# Minibinder design against a DjlA N-terminal domain-containing protein

The target is the co-chaperone DjlA N-terminal domain-containing protein from a Gammaproteobacteria bacterium.

Target sequence: MLTKVKIFFEQHFSVAAESADKEHDLRLAAATLCVEVMRADYEVQPEELESALSSLRESFNLTAEEAKELLDLAESSADQASSLHPFTSLINAEYSLQQKTDVVEMLWRVAFSDQEKDKYEEHVVRKVAELLYLPHQNFIQARHRAEAAILSQD

Starting binder: SDFFKRELDELFDELDALEDRIDELEDRLARGEGDPEEIRRERQEAVQAYIYYADRLIIVRKAERAASQ

All structures and effects described here come from computational prediction, not measurement, and real binding may differ.

## Round 1: E19A/E26D

Both mutations were in the binder's first helix, where Glu19 formed a salt bridge with target Arg126 and Glu26 packed against target His136. Predicted affinity rose, and the variant became the template, the best design so far and the base for further mutations. Ala19 still lay against Arg126, while Asp26 added a hydrogen bond to His136. The salt bridge was apparently dispensable, though either mutation could have supplied the gain.

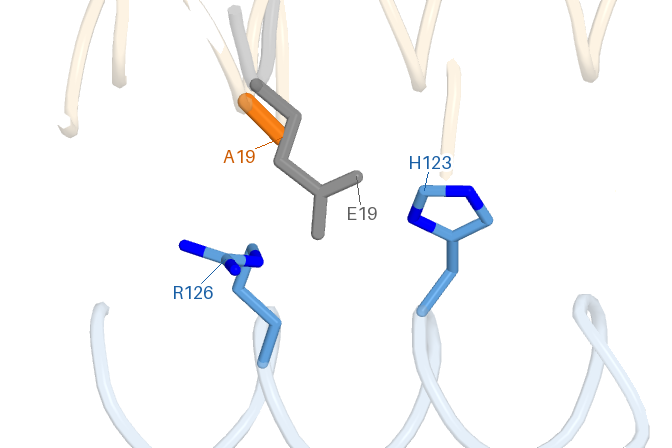
E19A near target His123 and Arg126, with the old side chain in gray, the new one in orange and target residues in blue. Only one of the repeated predictions is pictured each time, with dashes for its possible hydrogen bonds; the text goes by what most predictions agree on, which may be fewer bonds.

## Round 2: F12Y/A46V/S68A

Binder Phe12, in the first helix, rested on target Lys119, Tyr120 and His123; Ala46 and Ser68, in the second, made no lasting target contact. The set was expected to help and was carried forward. Tyr12 kept the same neighbors, and the other two positions stayed out of contact, so the contacts offered no explanation.

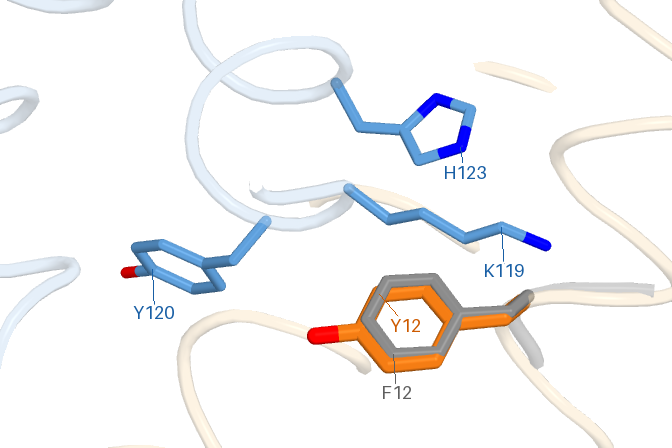
F12Y beside target Lys119, Tyr120 and His123.

## Round 3: L15I/D23E/R61Q

In the binder's first helix, Leu15 packed against target His123 and Asp23 paired with target Arg126. In the second, Arg61 hydrogen-bonded to the backbone of target Ala40 and leaned on target Tyr120. Predicted affinity fell sharply, and the template was kept. The variant could not be placed reliably on the target. Glutamine may have covered Tyr120 less well, or branched isoleucine may have fitted the helix poorly, but neither was tested alone.

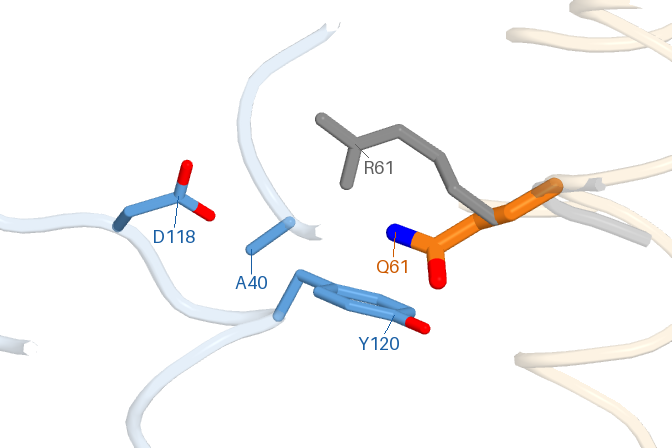
R61Q near target Ala40, Asp118 and Tyr120, with the variant laid onto the earlier design's pose.

## Round 4: R61Y/R65E

These mutations replaced two arginines late in the binder's second helix. Arg61 touched target Ala40 and Tyr120, while Arg65 hydrogen-bonded to the backbone of target Arg39 and Ala40 and packed on target Tyr42. Predicted affinity was essentially unchanged, so the template stayed. Tyr61 kept the backbone hydrogen bond and packed against both Ala40 and Tyr120. Glu65 retained only Tyr42, and binder Lys62 gained a salt bridge to target Glu36. An aromatic ring seemed a workable substitute at 61, although gains and losses may have canceled.

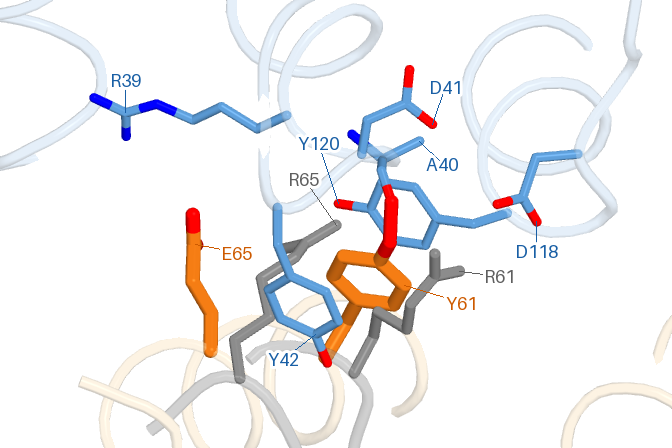
R61Y/R65E with target Arg39, Ala40, Asp41, Tyr42, Asp118 and Tyr120.

## Round 5: D23L/I51F/I58E

Binder Asp23 formed a salt bridge with target Arg126. On the second helix, Ile51 packed against target Lys127 and Leu131, and Ile58 against target Tyr120 and Val124. The combination was expected to hurt badly and was dropped. No trustworthy complex emerged. Placing a charge against a nonpolar patch at 58 was a plausible cause, as was crowding by Phe51.

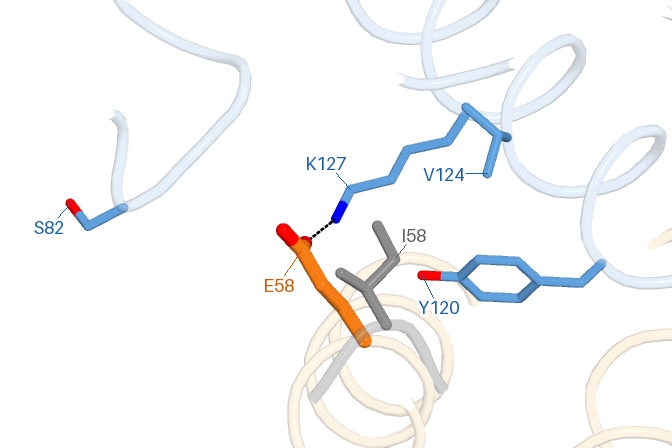
I58E among target Ser82, Tyr120, Val124 and Lys127.

## Round 6: D27E/L57E

Binder Asp27, in the first helix, only grazed target His136, whereas Leu57, in the second, packed on target Tyr120. A steep fall in predicted affinity left the template in place. Glu27 had no stable contact, and Glu57 left Tyr120 and merely brushed target Ala40. Binder Ile58 also lost target Tyr120 and Val124, suggesting that the charge at 57 disturbed the surrounding hydrophobic packing.

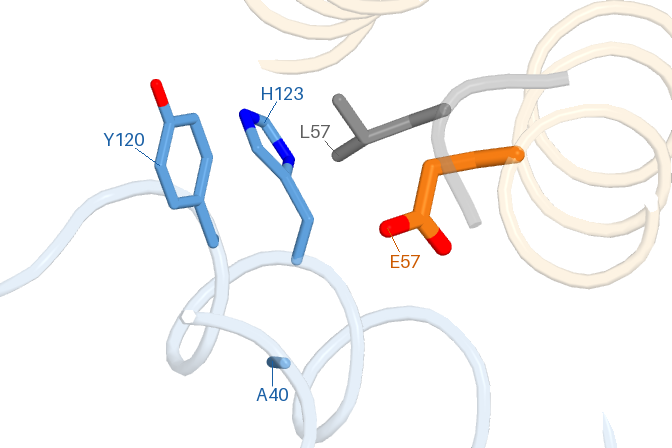
L57E near target Ala40, Tyr120 and His123.

## Round 7: Y12F/I51V/K62V/R65L

Binder Tyr12 lay on target Lys119, Tyr120 and His123, and Ile51 on target Lys127 and Leu131. Lys62 was in faint contact with target Glu36, and Arg65 bonded to the target backbone at Arg39 and Ala40. Together the mutations lowered predicted affinity greatly and were discarded. Phe12 kept its contacts, but the shorter Val51 lost Lys127, and Val62 only skimmed the target. Leu65 packed on target Tyr42 without hydrogen bonding, and binder Arg61 lost its bond to Ala40. Several small losses may have added up.

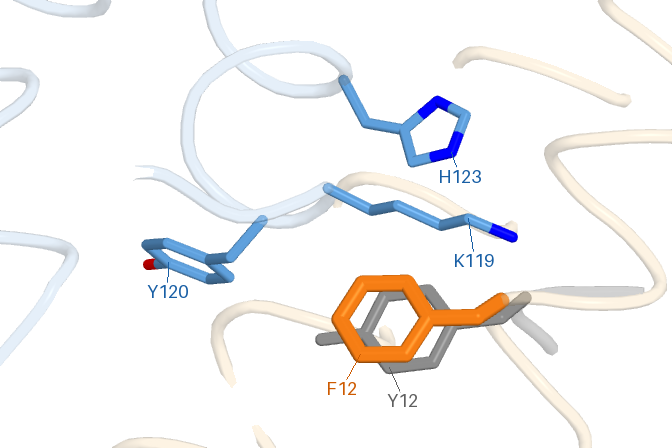
Y12F against target Lys119, Tyr120 and His123.

## Round 8: D26E/V47A/I59A

Binder Asp26 packed against target His136. In the second helix, Val47 touched target Glu130, and Ile59 had no regular target partner. Predicted affinity rose, making this the new template. The restored Glu26 stayed on His136. Ala47 scarcely reached Glu130, but binder Ile51 now packed against it. A smaller residue at 47 may have let the helix settle closer, though its effect was not isolated.

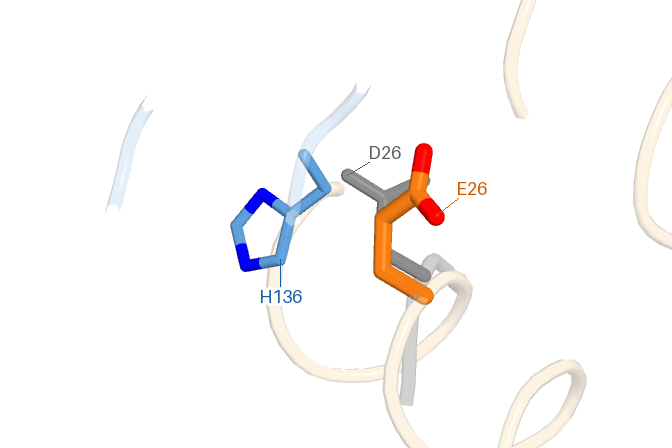
D26E next to target His136.

## Round 9: D23T/E64T

Binder Asp23 paired with target Arg126, and Glu64, near the end of the second helix, hydrogen-bonded to and packed on target Tyr42. The pair was expected to hurt and was not kept. Thr23 made only a glancing contact with target His136, and Thr64 kept the packing without the hydrogen bond. Threonine probably offered too little in exchange for the lost polar contacts, and it also favors helices less.

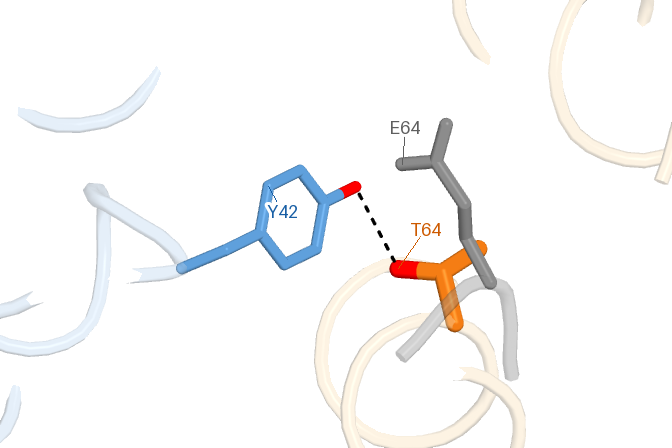
E64T beside target Tyr42.

## Round 10: Y12L/A19D/A47V/A59I

Binder Tyr12 covered target Lys119, Tyr120 and His123, and Ala19 touched target Arg126. Ala47 was just within reach of target Glu130, and Ala59 was out of contact. Predicted affinity dropped a long way, so the template stood. Asp19 formed a salt bridge with Arg126, but Leu12 lost His123. With Val47 back on Glu130, binder Ile51 lost that contact, and binder Ile58 left Tyr120. The added charge pair evidently could not offset the other changes.

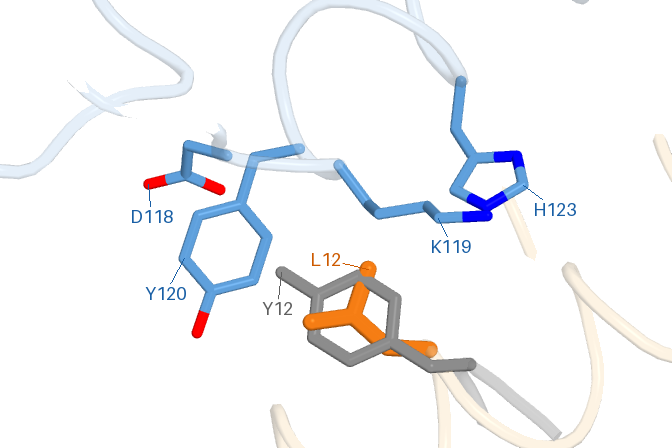
Y12L with target Asp118, Lys119, Tyr120 and His123.

## Round 11: D16S/I22W/I51H

In the binder's first helix, Asp16 formed a salt bridge with target Lys119 and a hydrogen bond with target His123, while Ile22 grazed target Glu130. Ile51 packed on target Glu130 and Leu131. These mutations were expected to hurt considerably and were set aside. Ser16 kept only the hydrogen bond, Trp22 packed on Glu130, and His51 gave up Leu131 while bonding to target Lys127. Binder Arg43 also lost its salt bridge to Glu130, perhaps displaced by the bulky tryptophan.

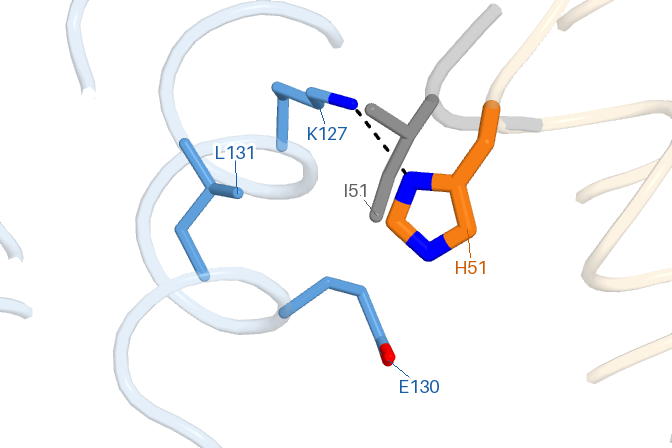
I51H near target Lys127, Glu130 and Leu131.

## Round 12: A19Q/E26K/A47N

Binder Ala19 sat against target Arg126, Glu26 against target His136, and Ala47 at the edge of target Glu130. The result was a large fall in predicted affinity, and the template was retained. The binder had no dependable modelled position. Larger polar residues may have crowded the two alanine sites, or the charge reversal at 26 may have been unfavorable.

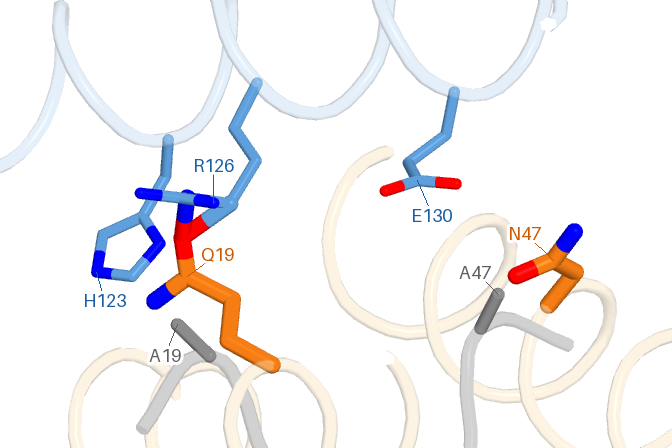
A19Q/A47N with target His123, Arg126 and Glu130.

## Round 13: Y12F/D55E/A59I

Binder Tyr12 packed on target Lys119, Tyr120 and His123. In the second helix, Asp55 paired with target Lys127, and Ala59 had no target partner. The set was expected neither to help nor to hurt, and was not adopted. Phe12 and Glu55 reproduced the old contacts, and Ile59 made none. The tyrosine hydroxyl and the length of the acid seemed to matter little.

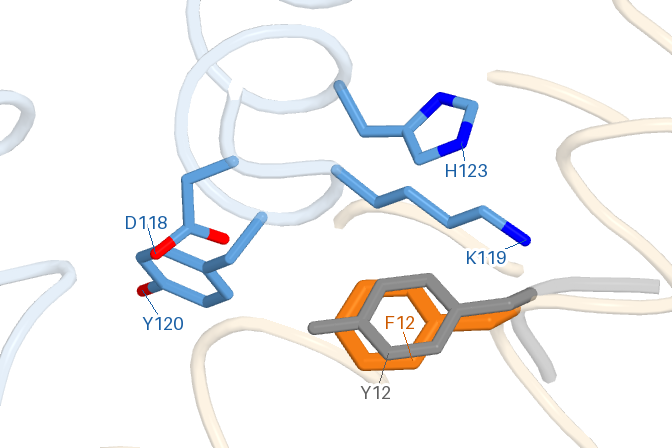
Y12F alongside target Asp118, Lys119, Tyr120 and His123.

## Round 14: I51D/E64M

Binder Ile51 packed against target Glu130 and Leu131, and Glu64 hydrogen-bonded to target Tyr42. Predicted affinity fell, leaving the template unchanged. Asp51 gained a salt bridge with target Lys127 but lost Leu131 and sat close to the like-charged Glu130. Met64 only packed on Tyr42, and binder Ile58 lost target Val124. The mixed charges around position 51 probably suited a neutral aliphatic side chain better.

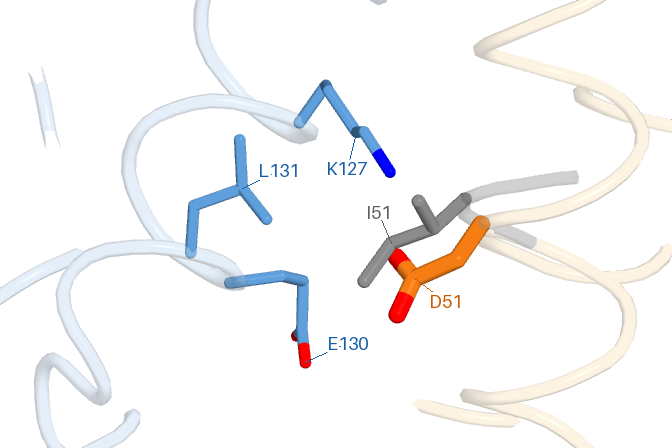
I51D among target Lys127, Glu130 and Leu131.

## Round 15: Y50G/R65W

Binder Tyr50, in the middle of the second helix, hydrogen-bonded to target His123 and packed against it and target Arg126 and Lys127. Arg65 rested on target Tyr42. The variant was expected to bind far more weakly and was dropped. Its placement on the target was uncertain. Glycine removed a central side chain and tends to destabilize helices, making it the likelier cause, although Trp65 may have contributed.

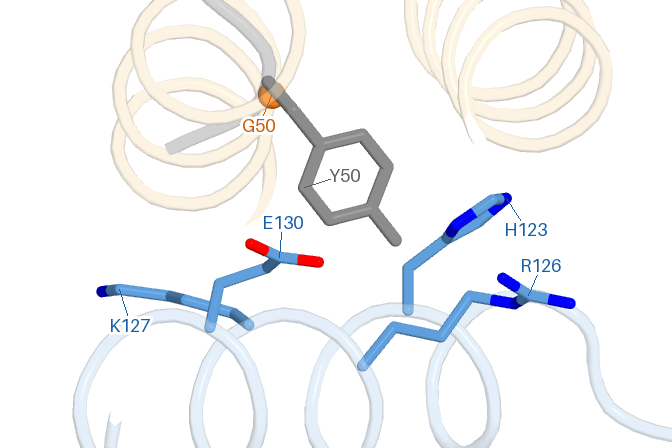
Y50G near target His123, Arg126, Lys127 and Glu130, with the variant laid onto the earlier design's pose.

## Round 16: Y12I/D23Y/Y50H/R61F

Binder Tyr12 lay on target Lys119, Tyr120 and His123, and Asp23 paired with target Arg126. Tyr50 contacted target His123, Arg126 and Lys127, while Arg61 bonded to target Ala40 and packed on Tyr120. Predicted affinity rose, and the variant became the template.

Ile12 kept Tyr120 and His123, and His50 kept Arg126 and a hydrogen bond to His123. Tyr23 traded the salt bridge for packing on target His136 and Ile140, and Phe61 spread across target Ala40, Asp41, Tyr42 and Tyr120. Binder Leu8 and Ile22 also gained packing. Broader nonpolar contact probably outweighed the lost polar bonds, including that from binder Glu64 to Tyr42, but no single mutation could be credited.

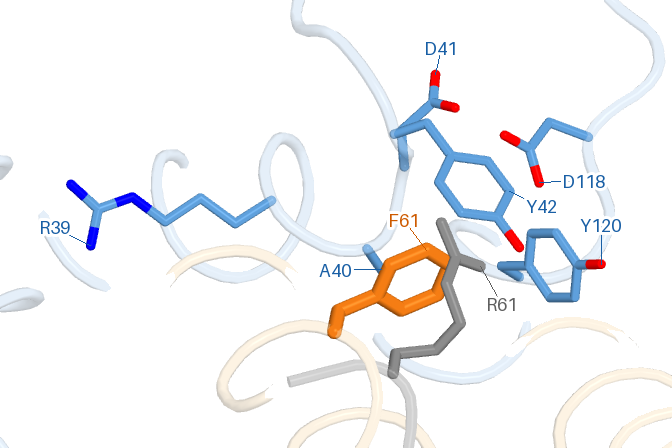
R61F with target Arg39, Ala40, Asp41, Tyr42, Asp118 and Tyr120.

## The final design

The round 16 variant was the best overall, with a confidently modelled interface and predicted affinity far above the start. It carried F12I/E19A/D23Y/A46V/V47A/Y50H/I59A/R61F/S68A.

Final binder: SDFFKRELDELIDELDALADRIYELEDRLARGEGDPEEIRRERQEVAQAHIYYADRLIAVFKAERAAAQ

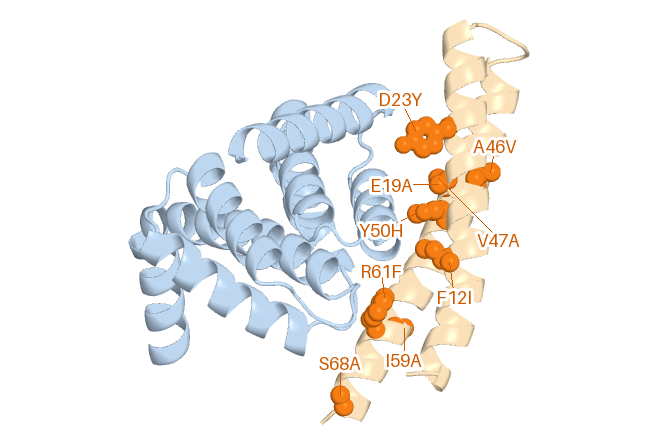
The whole final complex, with the target in pale blue, the binder in pale orange and side chains that differ from the start as orange spheres.

## What the predictions favor

Because mutations came in groups, these preferences are inferences. The predictions favor hydrophobic binder residues around target Tyr120 and Val124: Leu8, Leu57, Ile58, and isoleucine or an aromatic ring at 12. A ring at binder position 61 suits the target's Ala40 to Tyr42 loop, and tyrosine at 23 reaches target His136 and Ile140.

In the center, they favor tyrosine or histidine at binder position 50, hydrogen-bonding to target His123 alongside binder Asp16, with alanine at 19 and 47 and isoleucine at 51. The best design also keeps an acid at 26 beside target His136, and salt bridges from binder Arg43 and Asp55 to target Glu130 and Lys127, respectively.

They argue against acids at binder positions 51, 57 and 58, glycine at 50, and larger polar residues at 19 and 47. Every variant that replaced Ile51 lost predicted affinity, and new salt bridges did not rescue designs that gave up packing.